The target is a putative endonuclease from Dinghuibacter silviterrae.

Target sequence: MDTGKTGEILAADYYRSRGFNVLELNWRHSYYEIDLVAAGEGVLHVVEVKTRRGGSYGFPEESIDHRKLYRLMKAGVRYQQQHPQWKRIQYDVLSIRLHAGAPPEYFLIEDVYA

Starting minibinder sequence: MYVSLEEFFNSKEFKRGKKEFERLLRRLLKENPGESPLAISRRIRRAIKKRLEREFKGRLSPEIEQKLMVILFETHHNILEEMER

Predicted structure:
Amino acid sequence: MDTGKTGEILAADYYRSRGFNVLELNWRHSYYEIDLVAAGEGVLHVVEVKTRRGGSYGFPEESIDHRKLYRLMKAGVRYQQQHPQWKRIQYDVLSIRLHAGAPPEYFLIEDVYA
Amino acid sequence: MYVSLEEFFNSKEFKRGKKEFERLLRRLLKENPGESPLAISRRIRRAIKKRLEREFKGRLSPEIEQKLMVILFETHHNILEEMER
């Protein structure tokens, strides 16, 4: 099982454990891709999931590629156009660090465009 | 009671705010090379949003606020692309 699929499964469990309803995993439309879409309290969360192994070190904001965030934003706009009932959308980045023999570590950056 | 999308995005206030965002972002990126560009951009975006909220007396709908932040992030992306050349 590759790291990307493991990360997406863990991300879905992470959001579900926080009370969100996971609406999409690996959503694709034309050239648009979103790793995870979740909903909670009337807000749609468009989520980029980053998974890495081991002891790579870096600040969460320094690890965010502005090109990837821009593509995520455009994908979220497209998703919202197709699901216009969602009036409030935010963009999150969930970083997951995997360890051999230990639980995953999670770093959530909420509402990166706020 | 909210202003319309058309009125807001054609307004002098929005256009001035976007130009100010561009100028401040370029300046602060140069002045703070060790700080995350996203962190710098977010601080400026929050300040611009607060000013626009005051100028429009709270009449900015959630939809306008969301589209504003999308536009400012697009501007952030374009500036970083330009500076990386």
């Amino acid at each position: 099982m590759d790291t990307g699929k493991t990360g997406e499964i863990l991300a879905a469990d992470y959001y579900r454990s926080r009370g969100f309803n996971v609406l999409e995993l690996n959503w694709r439309h034309s050239y648009y891709e979103i790793d995870l879409v979740a909903a909670g309290e009337g807000v749609l969360h468009v989520v980029e999931v980053k998974t890495r192994r081991g002891g790579s070190y870096g600040f969460p904001e320094e690890s965010i590629d502005h090109r990837k965030l821009y593509r995520l934003m455009k994908a979220g706009v497209r998703y919202q156009q197709q699901h216009p009932q969602w009036k409030r959308i935010q963009y999150d980045v969930l970083s997951i660090r995997l360890h051999a023999g230990a639980p995953p570590e999670y770093f959530l950056i909420e509402d990166v465009y706020a | 009671m909210y202003v319309s999308l058309e009125e807001f995005f054609n307004s002098k206030e929005f256009k001035r705010g976007k130009k100010e965002f561009e100028r401040l972002l370029r300046r602060l990126l140069k002045e703070n090379p060790g700080e995350s560009p996203l962190a710098i951009s977010r601080r400026i975006r929050r300040a611009i949003k607060k000013r626009l909220e005051r100028e429009f007396k709270g009449r900015l709908s959630p939809e306008i606020e969301q589209k504003l932040m999308v536009i400012l992030f697009e501007t952030h992306h374009n500036i970083l692309e330009e500076m990386e050349r």

All structures here are models, and every effect on binding is a prediction that no experiment has checked.

Problem: Binder H77, on helix 4, hydrogen-bonds to target H66 and rests against target R67 and Y70. What does H77T do to the starting design?

Solution: Predicted affinity falls sharply, so the starting design remains the running best. The mutant cannot be placed reliably on the target. Threonine is probably too short to bridge these residues as the histidine ring does.

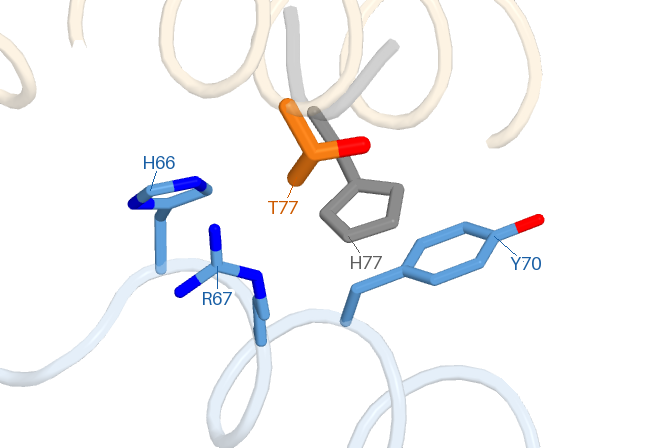
H77T is shown with the old side chain in gray, the new one in orange and target H66, R67 and Y70 in blue. Each close-up shows one of several predicted models, with close polar atoms joined by dashes; some don't hold up in repeat predictions, and the text doesn't count them.

Problem: Binder R42, on helix 3, only grazes target V112 and A114. Does R42K make a difference?

Solution: The mutant scores about level with the running best, and R42 stays. Lysine lies against target A114, but exchanging one long, positive side chain for another seems to matter little.

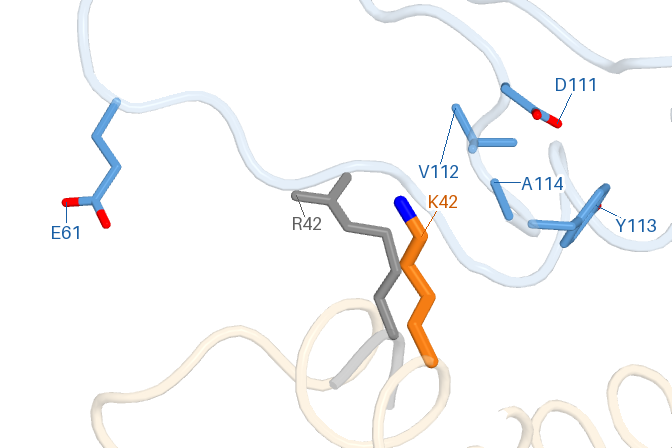
R42K is shown near target V112, Y113 and A114.

Problem: Late in helix 4, binder L80 leans on target H66, while binder E84 hydrogen-bonds to that histidine and forms a salt bridge with target R67. How do L80V and E84K fare together?

Solution: They score far below the running best, with no dependable binding arrangement. Valine shortens a contact residue and lysine puts positive charge near an arginine, so either could be responsible.

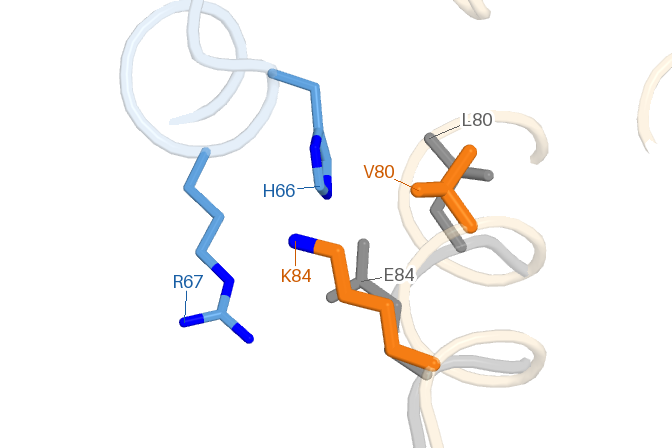
L80V and E84K appear beside target H66 and R67.

Problem: Binder R45, on helix 3, hydrogen-bonds to the backbone of target V112 and Y113 and lies against the latter. Binder E74, on helix 4, touches and hydrogen-bonds to target Y70. What follows from R45Y with E74D?

Solution: Predicted affinity decreases greatly, and the pair is dropped. The binder's placement becomes uncertain. Tyrosine may fail to replace arginine's backbone bonds, and aspartate may fall short of target Y70.

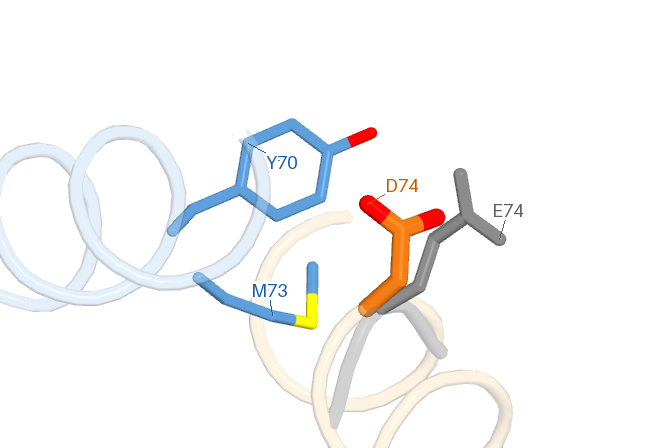
E74D is overlaid on the earlier design's pose, near target Y70 and M73.

Problem: Binder F73, on helix 4, nestles among target L69, Y70, M73 and Y113. What happens with F73M?

Solution: Predicted affinity rises substantially, making this mutant the running best. The methionine keeps only the contacts with target M73 and Y113. Elsewhere, binder L38 reaches target Y113 and binder R42 bonds to the backbone of target A114, while binder R45 loses its bond to target V112. A flexible side chain may let helix 3 settle differently in this sequence.

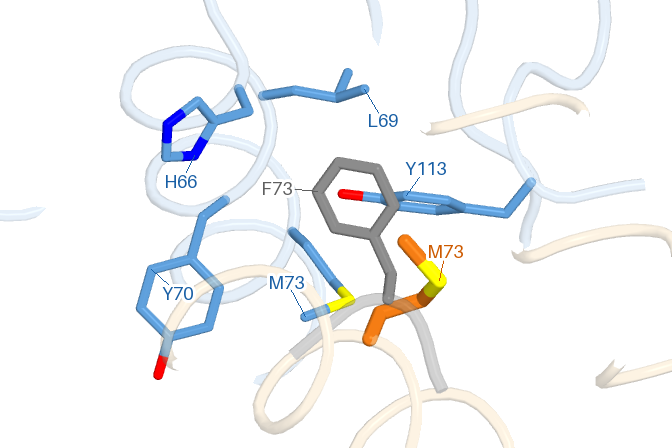
Binder F73M is shown among target H66, L69, Y70, M73 and Y113.

Problem: Binder E74 still touches and hydrogen-bonds to target Y70. How does E74M compare?

Solution: The modelled interface deteriorates badly, so E74 stays. Methionine contacts target M73 instead. Binder N78 now bonds to target Y70 and binder H77 to target Y113, but contacts from binder Q66 to target Q80, binder V70 to target M73 and binder H77 to target R67 disappear. The glutamate probably helps align helix 4.

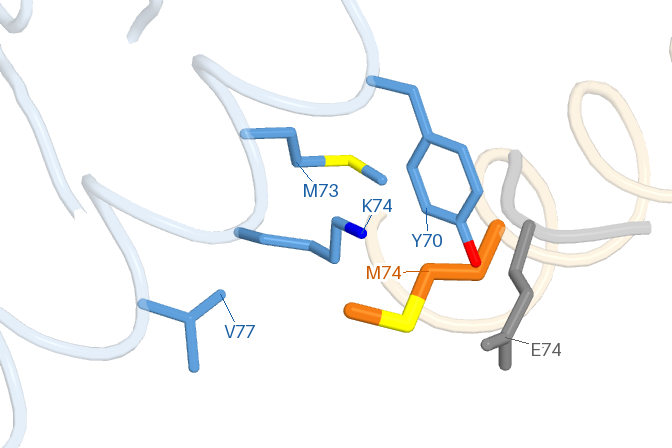
Binder E74M appears with target Y70, M73, K74 and V77.

Problem: Binder E81, on helix 4, touches target H66 and R67 and forms a salt bridge with the arginine. What if E81L accompanies E74K, which replaces the hydrogen-bonding partner of target Y70?

Solution: This combination is expected to hurt severely and is not kept. No trustworthy complex emerges, plausibly because two polar anchors are removed at once.

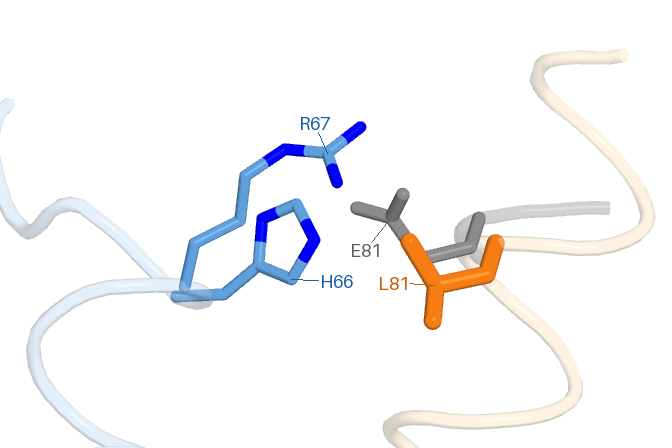
E81L is shown beside target H66 and R67.

Problem: Binder Q66, early in helix 4, hydrogen-bonds to target Q80 and touches target I89. How does Q66M fare with E81P, at the salt bridge to target R67?

Solution: The mutant scores far below the running best and finds no convincing position. Methionine lacks glutamine's hydrogen-bonding amide, while proline removes a charge and may distort the helix. Their effects cannot be separated here.

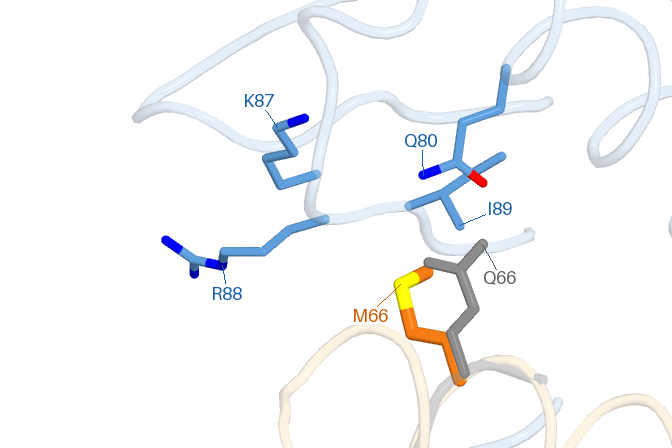
Q66M is superimposed on the earlier design's pose, near target Q80, K87, R88 and I89.

Problem: Binder E81 and E84 both contact target H66 and pair with target R67. What is the effect of E81R plus E84R?

Solution: Predicted affinity falls steeply, and both glutamates stay. The bound arrangement is unresolved, but repulsion between the new arginines and target R67 is a likely cause.

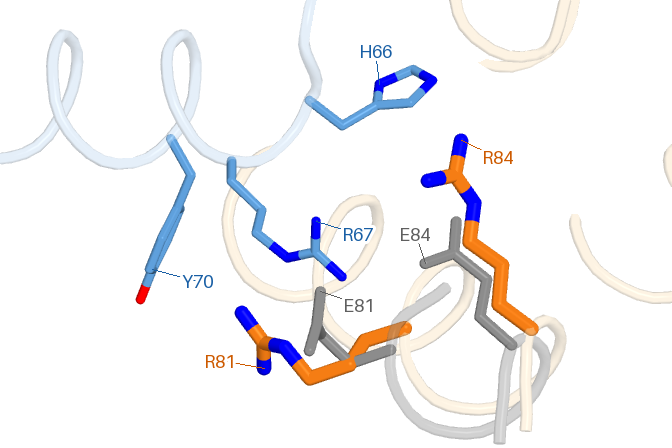
E81R and E84R appear with target H66, R67 and Y70.

Problem: Binder R23, on helix 2, has no consistent contact with the target. Binder R42 now bonds to the backbone of target V112 and A114 and touches the latter. What comes of R23E with R42V?

Solution: Predicted affinity increases, and both substitutions enter the running best. Binder V42 trades the backbone bonds for contact with target Y113, while binder E23 stays out of the interface. A compact nonpolar group may suit the tyrosine ring, although an indirect contribution from R23E is possible.

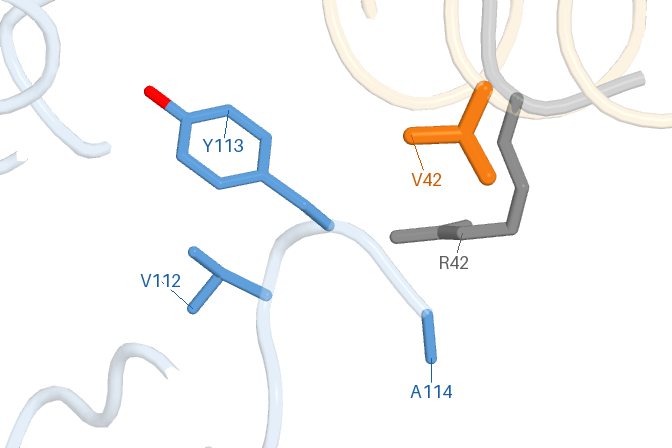
R42V is shown next to target V112, Y113 and A114.

Problem: Binder L80 still leans on target H66. What does L80V do on its own?

Solution: It scores below the running best, so leucine stays. Valine still meets target H66, but binder L38 loses contact with target L69, and binder E81 fits less closely against target R67. The shorter side chain, less comfortable in a helix, may shift how the binder sits.

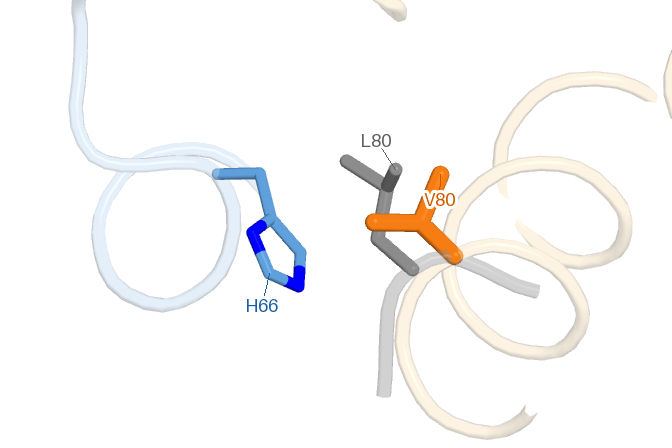
L80V is shown with target H66.

Problem: Binder L38, on helix 3, lies against target L69 and Y113. How does the interface respond to L38E?

Solution: A large decrease in predicted affinity rules it out. The mutant has no reliable docking position, probably because burying a charge against these largely nonpolar side chains is costly.

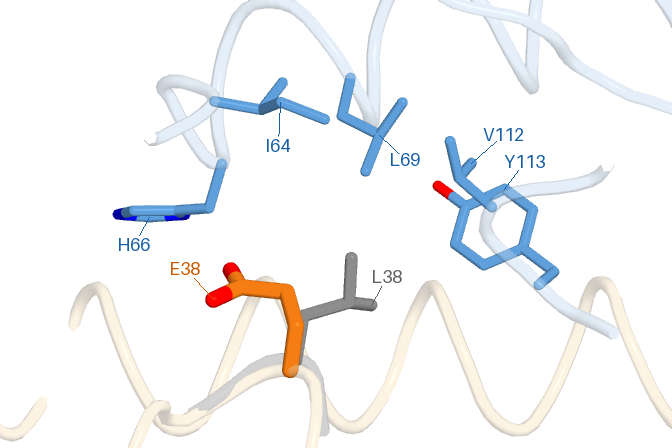
L38E is overlaid on the earlier design's pose, near target I64, L69 and Y113.

Problem: Binder V42 touches target Y113. What does one more carbon, through V42I, change?

Solution: The modelled interface deteriorates markedly, and V42 is retained. Isoleucine meets target V112 instead. Binder R45 gains contact with target Y113 as binder L38 loses it, and hydrogen bonds from binder R46 to target A114 and binder E74 to target Y70 vanish. Since the longer arginine and lysine fit earlier, the trouble may be branched bulk more than length.

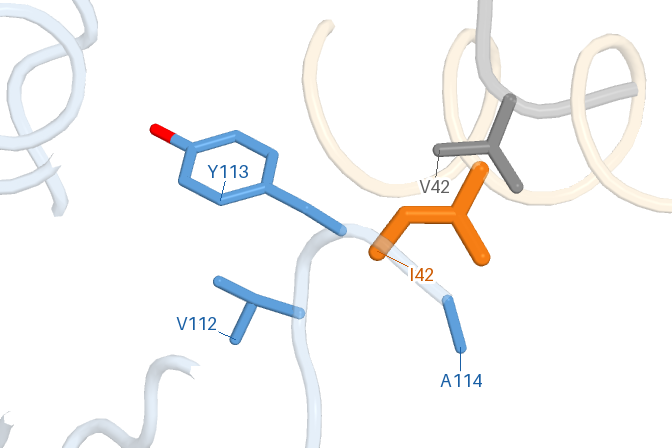
V42I appears beside target V112, Y113 and A114.

Problem: Binder E74 retains its contact and hydrogen bond with target Y70. Where does E74I stand?

Solution: It scores far below the running best, with no clear binding mode. Like methionine, isoleucine lacks the carboxylate, which supports the idea that target Y70 needs a polar partner at this position.

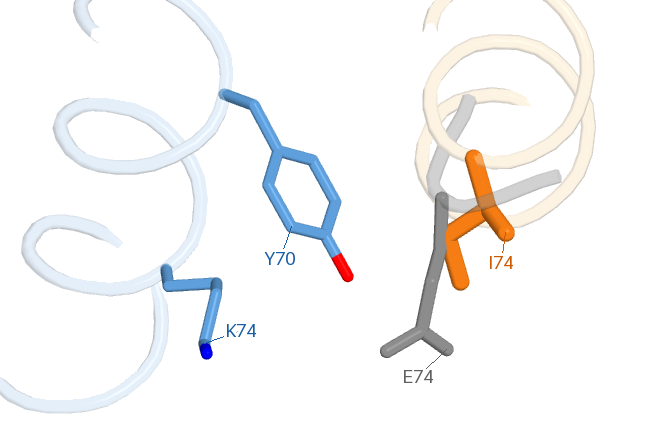
Binder E74I is shown with target Y70 and K74.

Problem: Binder M73 touches target M73 and Y113, and binder L80 touches target H66. What happens when M73F restores the original ring alongside L80M?

Solution: The modelled interface improves, and this mutant becomes the running best. Binder F73 contacts target H66, L69, Y70, M73 and Y113, and binder M80 stays against target H66. Binder S41 and R45 gain contact with target Y113, the serine adding a hydrogen bond, while binder V70 leaves target M73. Given the earlier gain from F73M, the ring's value may depend on neighbours such as binder V42 and M80, or L80M may supply the benefit.

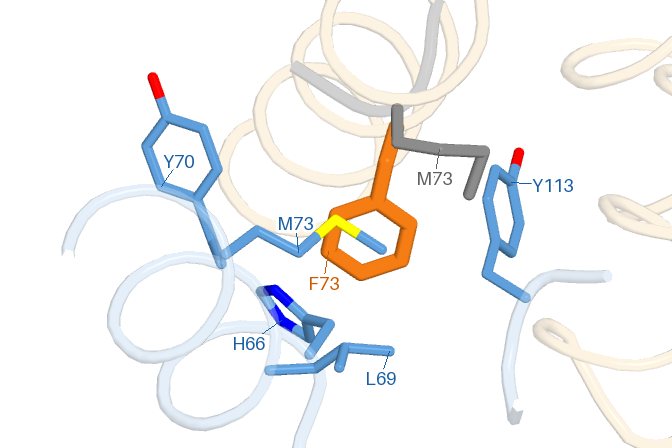
Binder M73F appears among target H66, L69, Y70, M73 and Y113.

Problem: Neither binder L28, on helix 2, nor binder I44, on helix 3, makes lasting contact with the target. What do L28E and I44L do together?

Solution: Predicted affinity falls a long way, and neither is kept. Both remain outside the interface, yet binder L38 and S41 let go of target Y113. New contacts join binder L38 to target I64, binder R45 to target V112 and binder V70 to target M73. Direct contacts do not explain the result, though the binder's internal packing may be disturbed.

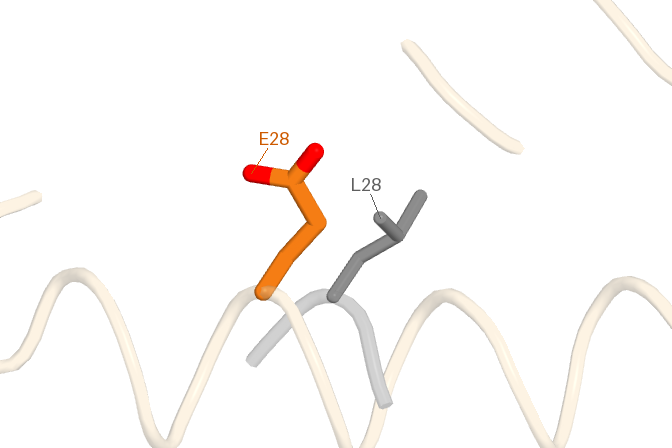
L28E is shown with no target residue near enough to draw.

Problem: Binder L38 rests on target Y113, and binder E84 bonds to target H66 and pairs with target R67. How does L38A fare with E84R?

Solution: The pair is expected to hurt greatly, leaving the running best unchanged. The complex cannot be modelled with confidence. Lost nonpolar bulk, a reversed charge or both may be to blame.

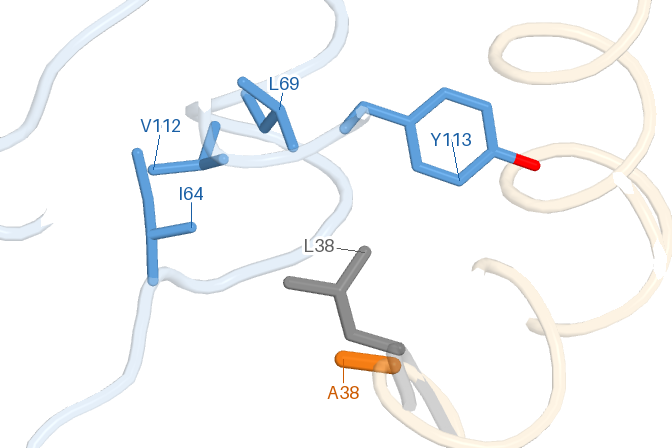
L38A is superimposed on the earlier design's pose, near target I64, L69, V112 and Y113.

The best design overall carries R23E, R42V and L80M, with binder position 73 back at phenylalanine. It scores far above the start, and its interface is predicted with confidence.

Final sequence: MYVSLEEFFNSKEFKRGKKEFEELLRRLLKENPGESPLAISVRIRRAIKKRLEREFKGRLSPEIEQKLMVILFETHHNIMEEMER

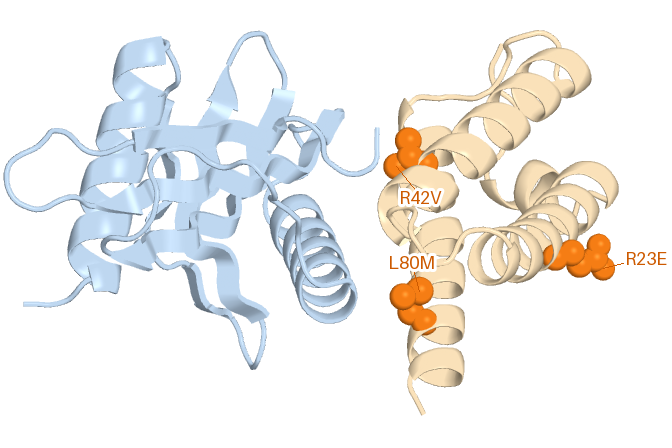
The final complex shows the target in pale blue and the binder in pale orange, with side chains that differ from the start as orange spheres.

The predictions favor a binder that holds two neighbouring parts of this target. Along binder helix 4, they favor glutamate at 74 to hydrogen-bond with target Y70, histidine at 77 to bond with target H66, and glutamates at 81 and 84 facing target R67, although those last two are changed only in paired substitutions. Binder position 73 suits a large nonpolar residue, phenylalanine or methionine depending on context, and position 80 suits leucine or methionine over valine. Binder Q66 adds a hydrogen bond to target Q80, whose separate worth is unknown.

At the target's C-terminal tail, the favored design surrounds target Y113 with binder L38, S41, V42, M69 and F73, while binder R45 and R46 bond to the tail's backbone. The models argue against charge at binder position 38, isoleucine at 42, nonpolar residues at 74, threonine at 77 and positive charge near target R67. They also suggest caution with nonpolar binder residues away from the interface, which may hold the helices in place.